Interviewer: The binder covers a helix, adjoining strands and a lysine- and arginine-rich loop on the ribonuclease P protein component from Croceimicrobium.

The target sequence is: MDQSFPQNERLKSPQRISEIYTSGTKLKHSFFLLFYLAGEEEQSRIAFAVPKRKIASAVGRNRIKRKLREIYRLHKEALPQEAPQDFILLYLGAADADYQKLEKAYLKLWEKWHNAPKV

The starting 70-residue minibinder is: QIYQLTLTIEKDGYIEPIYIFIFKDDGKLYVIINRYKKGEEEPETFLFILSENATIEEIAKVIKEAINDN

Backbone model:
């Protein structure tokens, strides 16, 4: 089972990130706001955004990013496998969020994505 | 409706791109700011949640706060 997060799965282009925020579909669940568009590449890509506002310390923000990347690596099957998408996962929660709560919300978010009407 | 603004700041010969996204959701106004600082692969992201009736002055204030963050 592939549990890495290689460069081709990472969304990095500022121009593409901007396009996803402005033109993408939004889906909200728990402490996540997901933005997405049909992918530009044959592989789905994701960016994790942990904003500075409630998590002022860089250590706290990096701790959340590490947890989300781990959850992503362990649950790649939760993301679409056939029609590539480009995703931004915006974190709205606190720095002390429990790993199991993050994981549960993350998986439920993708369940909601899969059950959403296709446009 | 989502609005985008773009800005640049020059620091020590580096031109730093700054992207600002503003939208309403669930009775609130979200202001997301991505700063692409020199040597960073990922943007520094700021989020401000304001009243849906926030004035232009209030929006400008949070943008200035993010831009002036060290």
């Amino acid at each position: 089972m592939d549990q890495s997060f290689p460069q081709n799965e990472r969304l990095k282009s500022p121009q593409r990130i901007s396009e996803i925020y402005t033109s993408g579909t939004k889906l909200k669940h728990s402490f996540f706001l997901l933005f997405y568009l049909a992918g530009e590449e044959e592989q789905s890509r994701i960016a994790f955004a942990v904003p500075k506002r409630k998590i002022a310390s860089a250590v706290g923000r990096n701790r959340i990013k590490r947890k989300l990347r781990e959850i992503y690596r362990l649950h790649k099957e939760a993301l679409p496998q056939e029609a590539p998408q480009d995703f931004i996962l915006l974190y709205l929660g606190a720095a002390d969020a429990d790993y199991q709560k993050l994981e549960k919300a993350y998986l439920k978010l993708w369940e909601k994505w899969h059950n959403a009407p296709k446009v | 409706q989502i609005y985008q603004l773009t800005l640049t700041i020059e620091k020590d010969g580096y031109i730093e791109p700054i992207y600002i996204f503003i939208f309403k959701d669930d009775g609130k106004l979200y202001v997301i700011i991505n700063r692409y600082k020199k040597g960073e692969e990922e943007p520094e992201t700021f989020l401000f949640i304001l009243s849906e009736n926030a004035t232009i002055e209030e929006i400008a204030k949070v943008i200035k706060e993010a831009i002036n963050d060290n």

How do they meet?

Designer: The binder's strands lie across the target helix carrying P14, S18, Y21 and T22, reaching strand residues K26, K28, L33 and F35. Its fourth strand hydrogen-bonds to the backbone of target loop residue K52. All structures and effects here are a model's predictions, unverified by experiment. Each variant is compared with the baseline, the best design so far, and only improvements carry forward.

Interviewer: Is the binder with F21→Q, D25→E, I32→P and E42→D predicted to bind more tightly than the baseline?

Designer: No, predicted binding is far weaker. On the binder's second strand, Q21 hydrogen-bonds to target S18 but gives up T22, and E25 lacks aspartate's salt bridge to target K28. D42 keeps its salt bridges. P32 still touches target Y21, but proline lacks a backbone amide hydrogen and may disrupt the third strand. No substitution can be blamed individually.

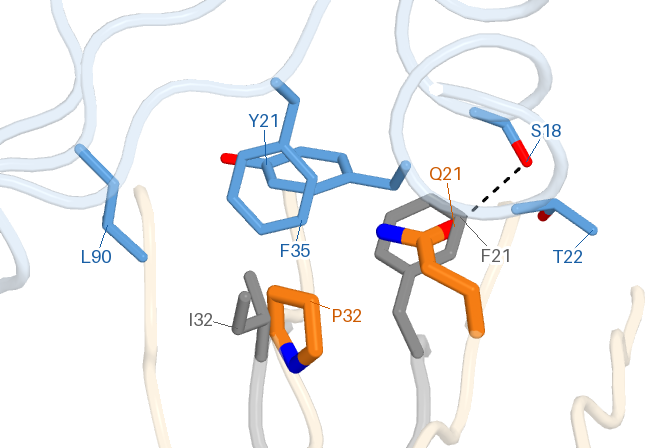
F21→Q and I32→P near target S18, Y21 and T22, with old side chains gray, new ones orange and target residues blue. Throughout, dashed lines are the polar contacts of just the one model drawn; the text follows the consensus of the predictions, so the two can differ.

Interviewer: Should D25→Y, by itself, be avoided?

Designer: No, it boosts predicted binding and joins the baseline. Aspartate formed a salt bridge with target K28, whereas tyrosine rests against K26, K28 and L33. Lysines have long hydrocarbon stems, so covering them and the leucine with a ring probably outweighs an exposed charge pair.

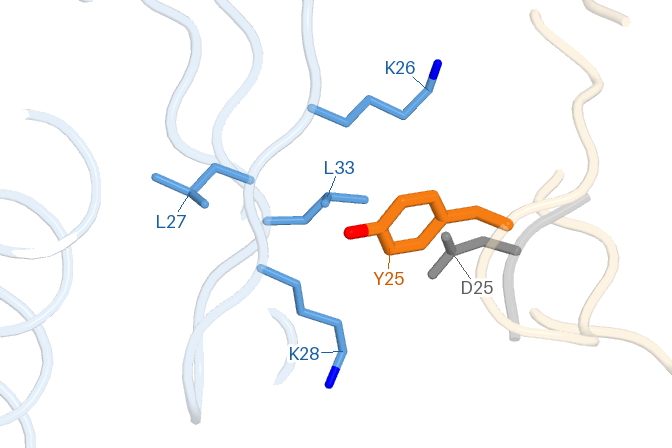
D25→Y beside target K26, K28 and L33.

Interviewer: Would I32→M be expected to raise or lower binding?

Designer: Lower it, most likely. Methionine keeps the contact with target Y21 and adds L90, but binder Y30 loses target L33 and binder L47 loses L90. Branched isoleucine may support the strand better than flexible methionine.

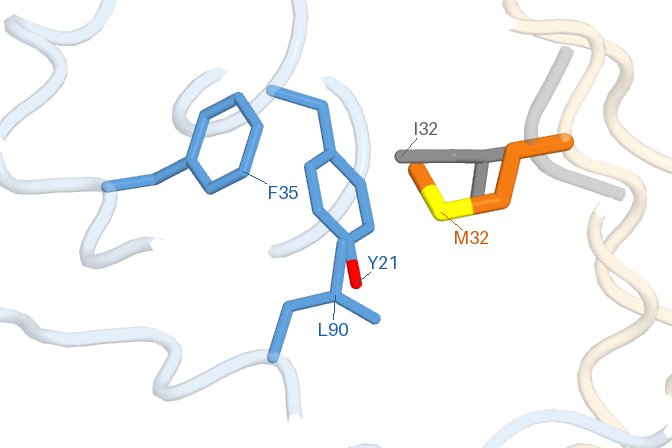
I32→M near target Y21, F35 and L90.

Interviewer: How does modelled binding shift, if at all, with Y25→E, E42→M, E44→D and F46→Q?

Designer: The prediction shifts downward. E25 touches only target L33, and M42, in a binder loop, trades salt bridges with target K65 and R69 for contact with K12. On the fourth strand, D44 loses a salt bridge to target K52, while Q46 only grazes that lysine. Any of these losses could contribute.

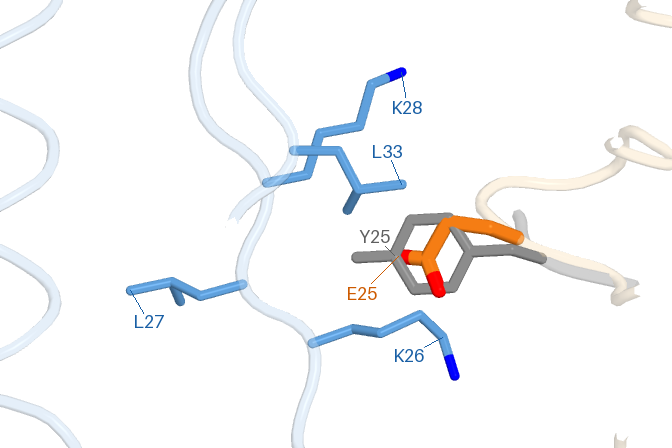
Y25→E beside target K26, K28 and L33.

Interviewer: Is the variant with I2→S, Q4→R, F21→N and E44→Q expected to bind more tightly?

Designer: Yes, it is predicted to, and all four enter the baseline. From the first strand, R4 hydrogen-bonds to target S18 and the Q15 backbone and lies against E19, where glutamine touched just T22. N21 keeps phenylalanine's contacts while adding hydrogen bonds to the side chain and backbone of target S18. S2 still meets target T22, and Q44 gives up the K52 salt bridge. Polar partners plausibly suit this helix face, though the credit belongs to the group.

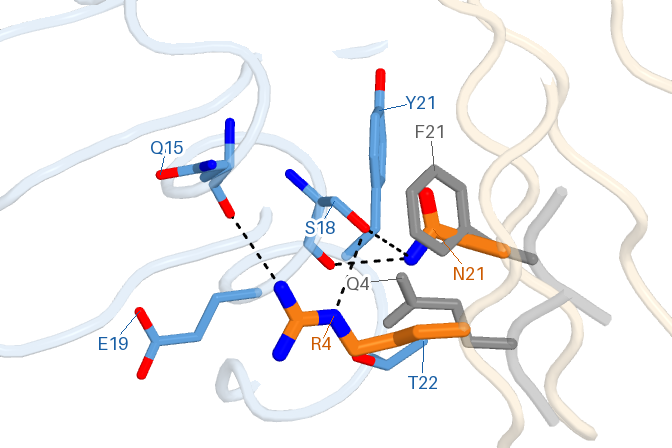
F21→N and Q4→R near target Q15, S18, E19, Y21 and T22.

Interviewer: Should the combination of S2→Q, I22→V, Y25→F and Y36→F be avoided?

Designer: Yes, computed binding drops. Q2, F25 and F36 keep their predecessors' target partners, and V22 loses only a marginal contact. Binder R4 and N21 stop nestling against target T22, although N21 gains a hydrogen bond to it. These small changes don't clearly explain the drop.

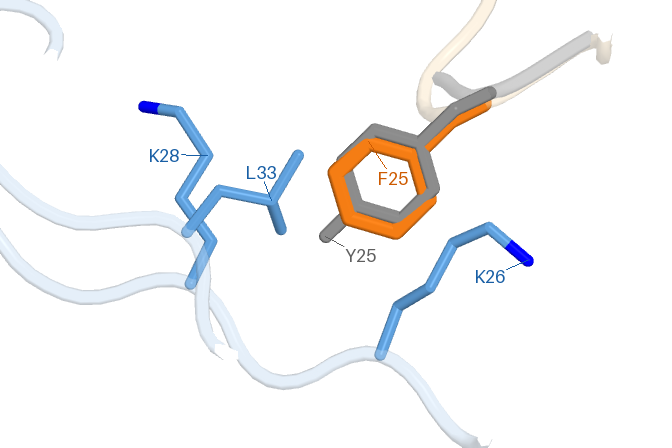
Y25→F beside target K26, K28 and L33.

Interviewer: Would restoring glutamate with Q44→E be expected to raise or lower binding?

Designer: Neither; it would likely leave predicted binding unchanged, so Q44 stays. Glutamate forms salt bridges with target K52 and R61, which glutamine merely brushes. Those pairings may only repay the cost of displacing water. This also suggests that the earlier gain came from positions 2, 4 or 21.

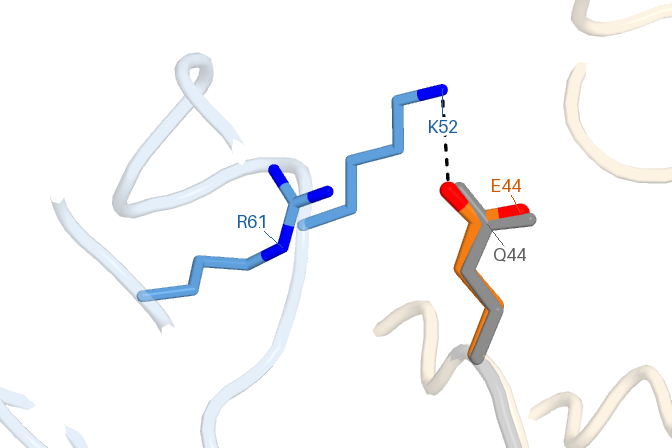
Q44→E near target K52 and R61.

Interviewer: What happens to predicted binding with F23→I, F46→A, L47→A and D69→I?

Designer: It falls in the model. I23 retains target Y21, K26 and F35, and A47 keeps P51 while losing R53. A46 hardly reaches target K52, and I69, in the binder's tail, forfeits a salt bridge to it. Uncovering that lysine is a plausible cause, but it isn't isolated.

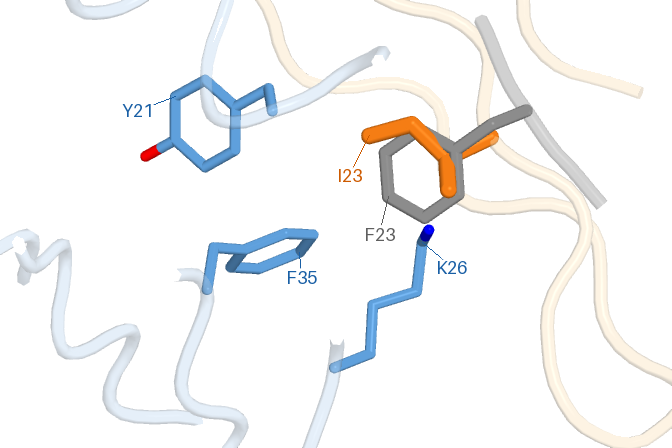
F23→I near target Y21, K26 and F35.

Interviewer: Is the F23→V variant expected to bind more tightly?

Designer: No, predicted binding is essentially unchanged, and F23 stays. Valine keeps target K26 and picks up T22 while letting go of Y21 and F35. A smaller hydrophobic side chain apparently suffices here.

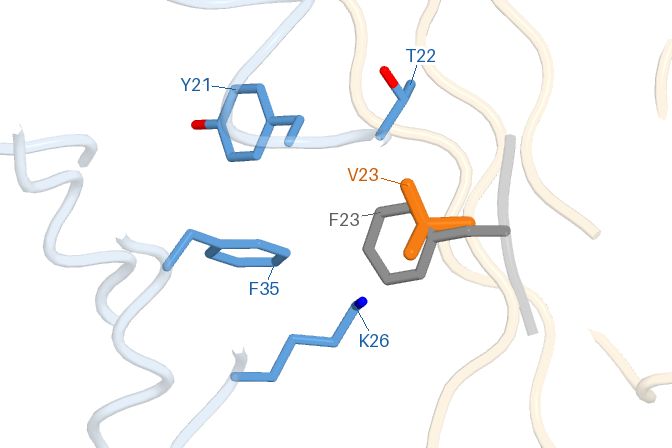
F23→V near target Y21, T22, K26 and F35.

Interviewer: Should N21→Y, I32→K, Y36→L and F46→Y together be avoided?

Designer: Yes, predicted binding drops sharply. The model cannot place this binder reliably, so its new contacts are unknown. Tyrosine might crowd the space where asparagine bonded to target S18, and lysine puts a charge where isoleucine met target Y21, but both explanations are guesses.

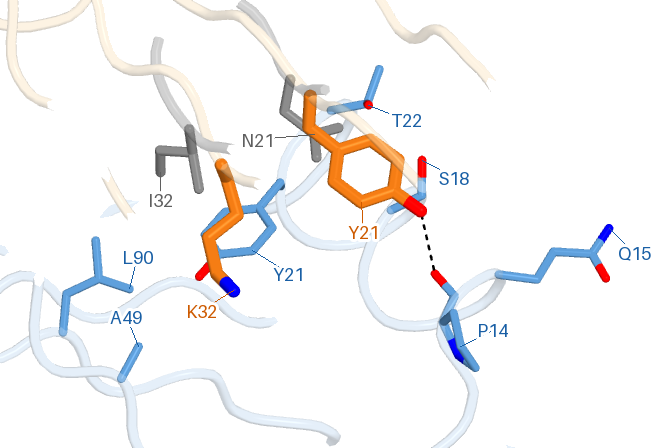
N21→Y and I32→K with target residues including S18, Y21 and T22.

Interviewer: Would Y19→F be expected to raise or lower binding?

Designer: Probably neither, so the baseline stands. Both rings lie against P14, Q15 and S18 on the target helix, suggesting that the second-strand tyrosine's hydroxyl adds little.

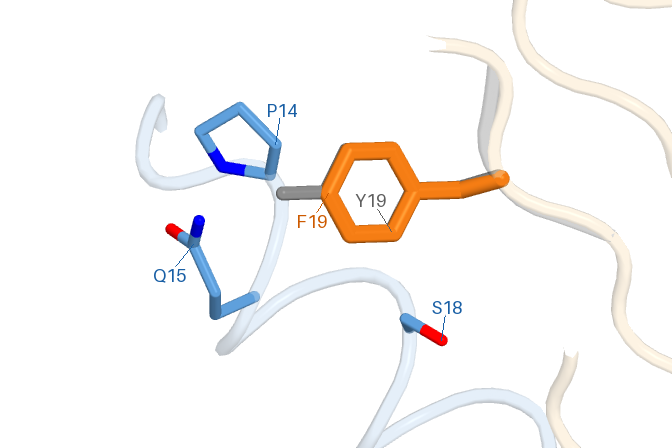
Y19→F beside target P14, Q15 and S18.

Interviewer: How does computed binding shift with Y25→F alone?

Designer: The prediction hardly moves, and Y25 stays. Phenylalanine covers the same target residues, K26, K28 and L33, so the ring seems to be what counts. The earlier drop involving this substitution probably depended on its companions.

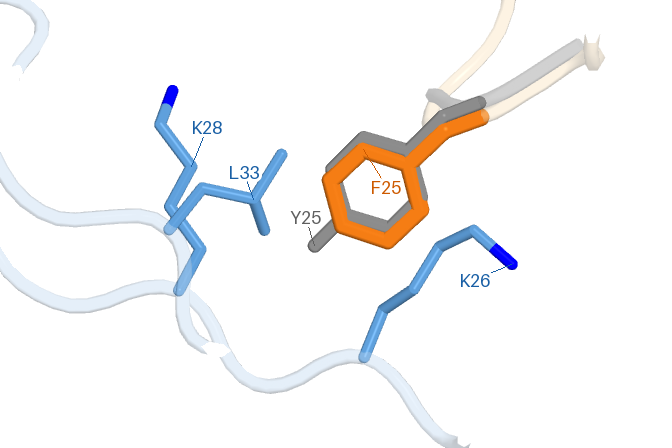
Y25→F against target K26, K28 and L33.

Interviewer: Is the L47→W variant predicted to bind more tightly?

Designer: No, modelled binding is weaker. On the fourth strand, tryptophan keeps target P51 and exchanges R53 for L90 and L92, while binder Y30 loses target L33. Despite the new hydrophobic partners, its bulk may nudge the sheet out of position.

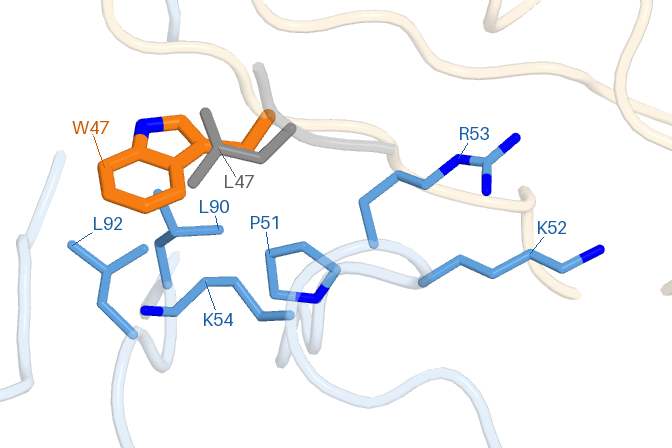
L47→W near target P51, R53, L90 and L92.

Interviewer: Should I22→V, Y36→S, F46→K and I49→T be avoided as a set?

Designer: Yes, computed binding falls steeply. S36 scarcely reaches target P14, which tyrosine covered, and V22 and T49 lose faint contacts. K46 still meets target K52, but puts like charges together. Binder F23, Y30 and D69 lose contacts too. Lost coverage and repulsion could both matter.

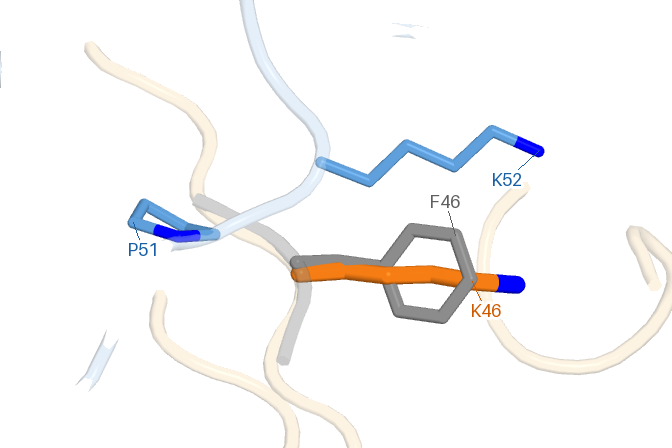
F46→K beside target P51 and K52.

Interviewer: Would L47→A alone be predicted to raise or lower binding?

Designer: Most likely neither, and L47 remains. Alanine keeps target P51 and loses R53 at little apparent cost. This position seems to tolerate shrinking better than enlargement, which points to the other substitutions in the earlier weakened variant containing A47.

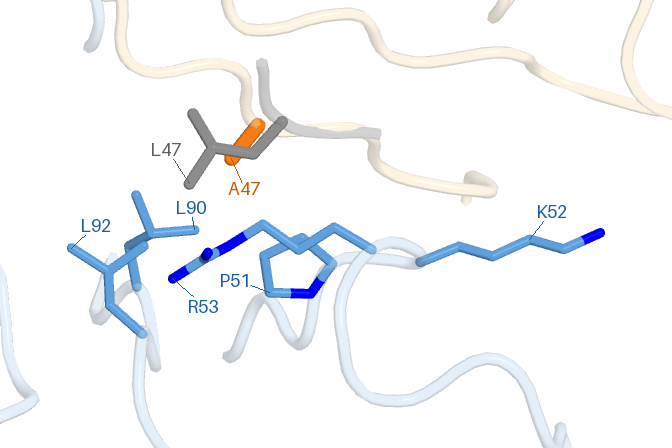
L47→A near target P51, K52 and R53.

Interviewer: And how does modelled binding shift with E41→A?

Designer: It doesn't shift appreciably in the prediction, so E41 stays. This binder loop residue only skims target R10, and alanine makes no lasting contact, so there is probably little to lose.

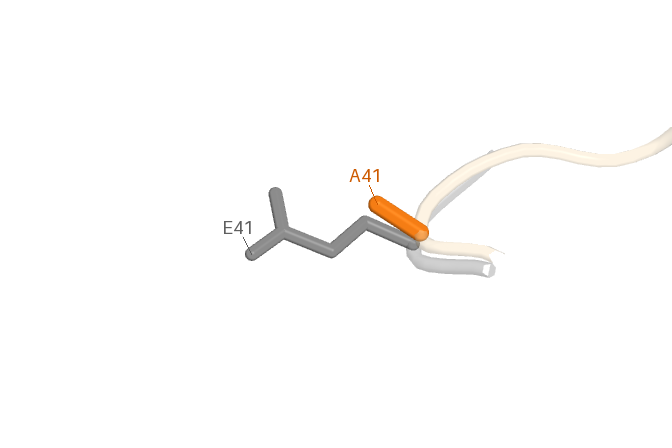
E41→A, with no target residue close enough to be drawn.

Interviewer: Which design comes out best overall?

Designer: The one carrying I2→S, Q4→R, F21→N, D25→Y and E44→Q. It has a confidently modelled interface and is predicted to bind better than the starting design.

Its sequence is: QSYRLTLTIEKDGYIEPIYINIFKYDGKLYVIINRYKKGEEEPQTFLFILSENATIEEIAKVIKEAINDN

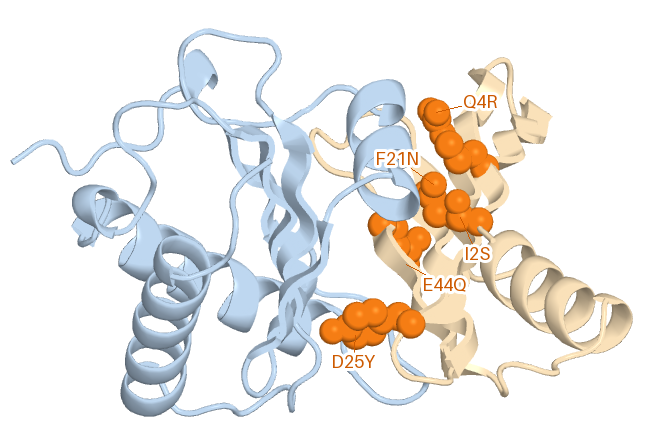
The final complex, with the target pale blue, the binder pale orange and side chains differing from the start as orange spheres.

Interviewer: So what does this target want from a binder?

Designer: The predictions most clearly favor an aromatic ring at binder position 25, covering target K26, K28 and L33. They also favor R4 and N21 as hydrogen-bonding partners around target S18, although those arrived together with other changes. Isoleucine is preferred at 32, against target Y21, while 19 accepts tyrosine or phenylalanine and 23 tolerates valine.

With less certainty, they favor keeping binder Y36 on target P14, E42 paired with K65 and R69, and F46 and D69 around K52, whose backbone binds the binder's T45. Those side chains change only in groups, all predicted to bind more weakly.

They argue against methionine at 32 and tryptophan at 47, and more tentatively against proline within a strand or lysine facing target K52. Glutamate at 41 or 44 brings no clear predicted benefit: although this surface is positively charged, close coverage and well-placed hydrogen bonds appear to count for more than extra acidic residues.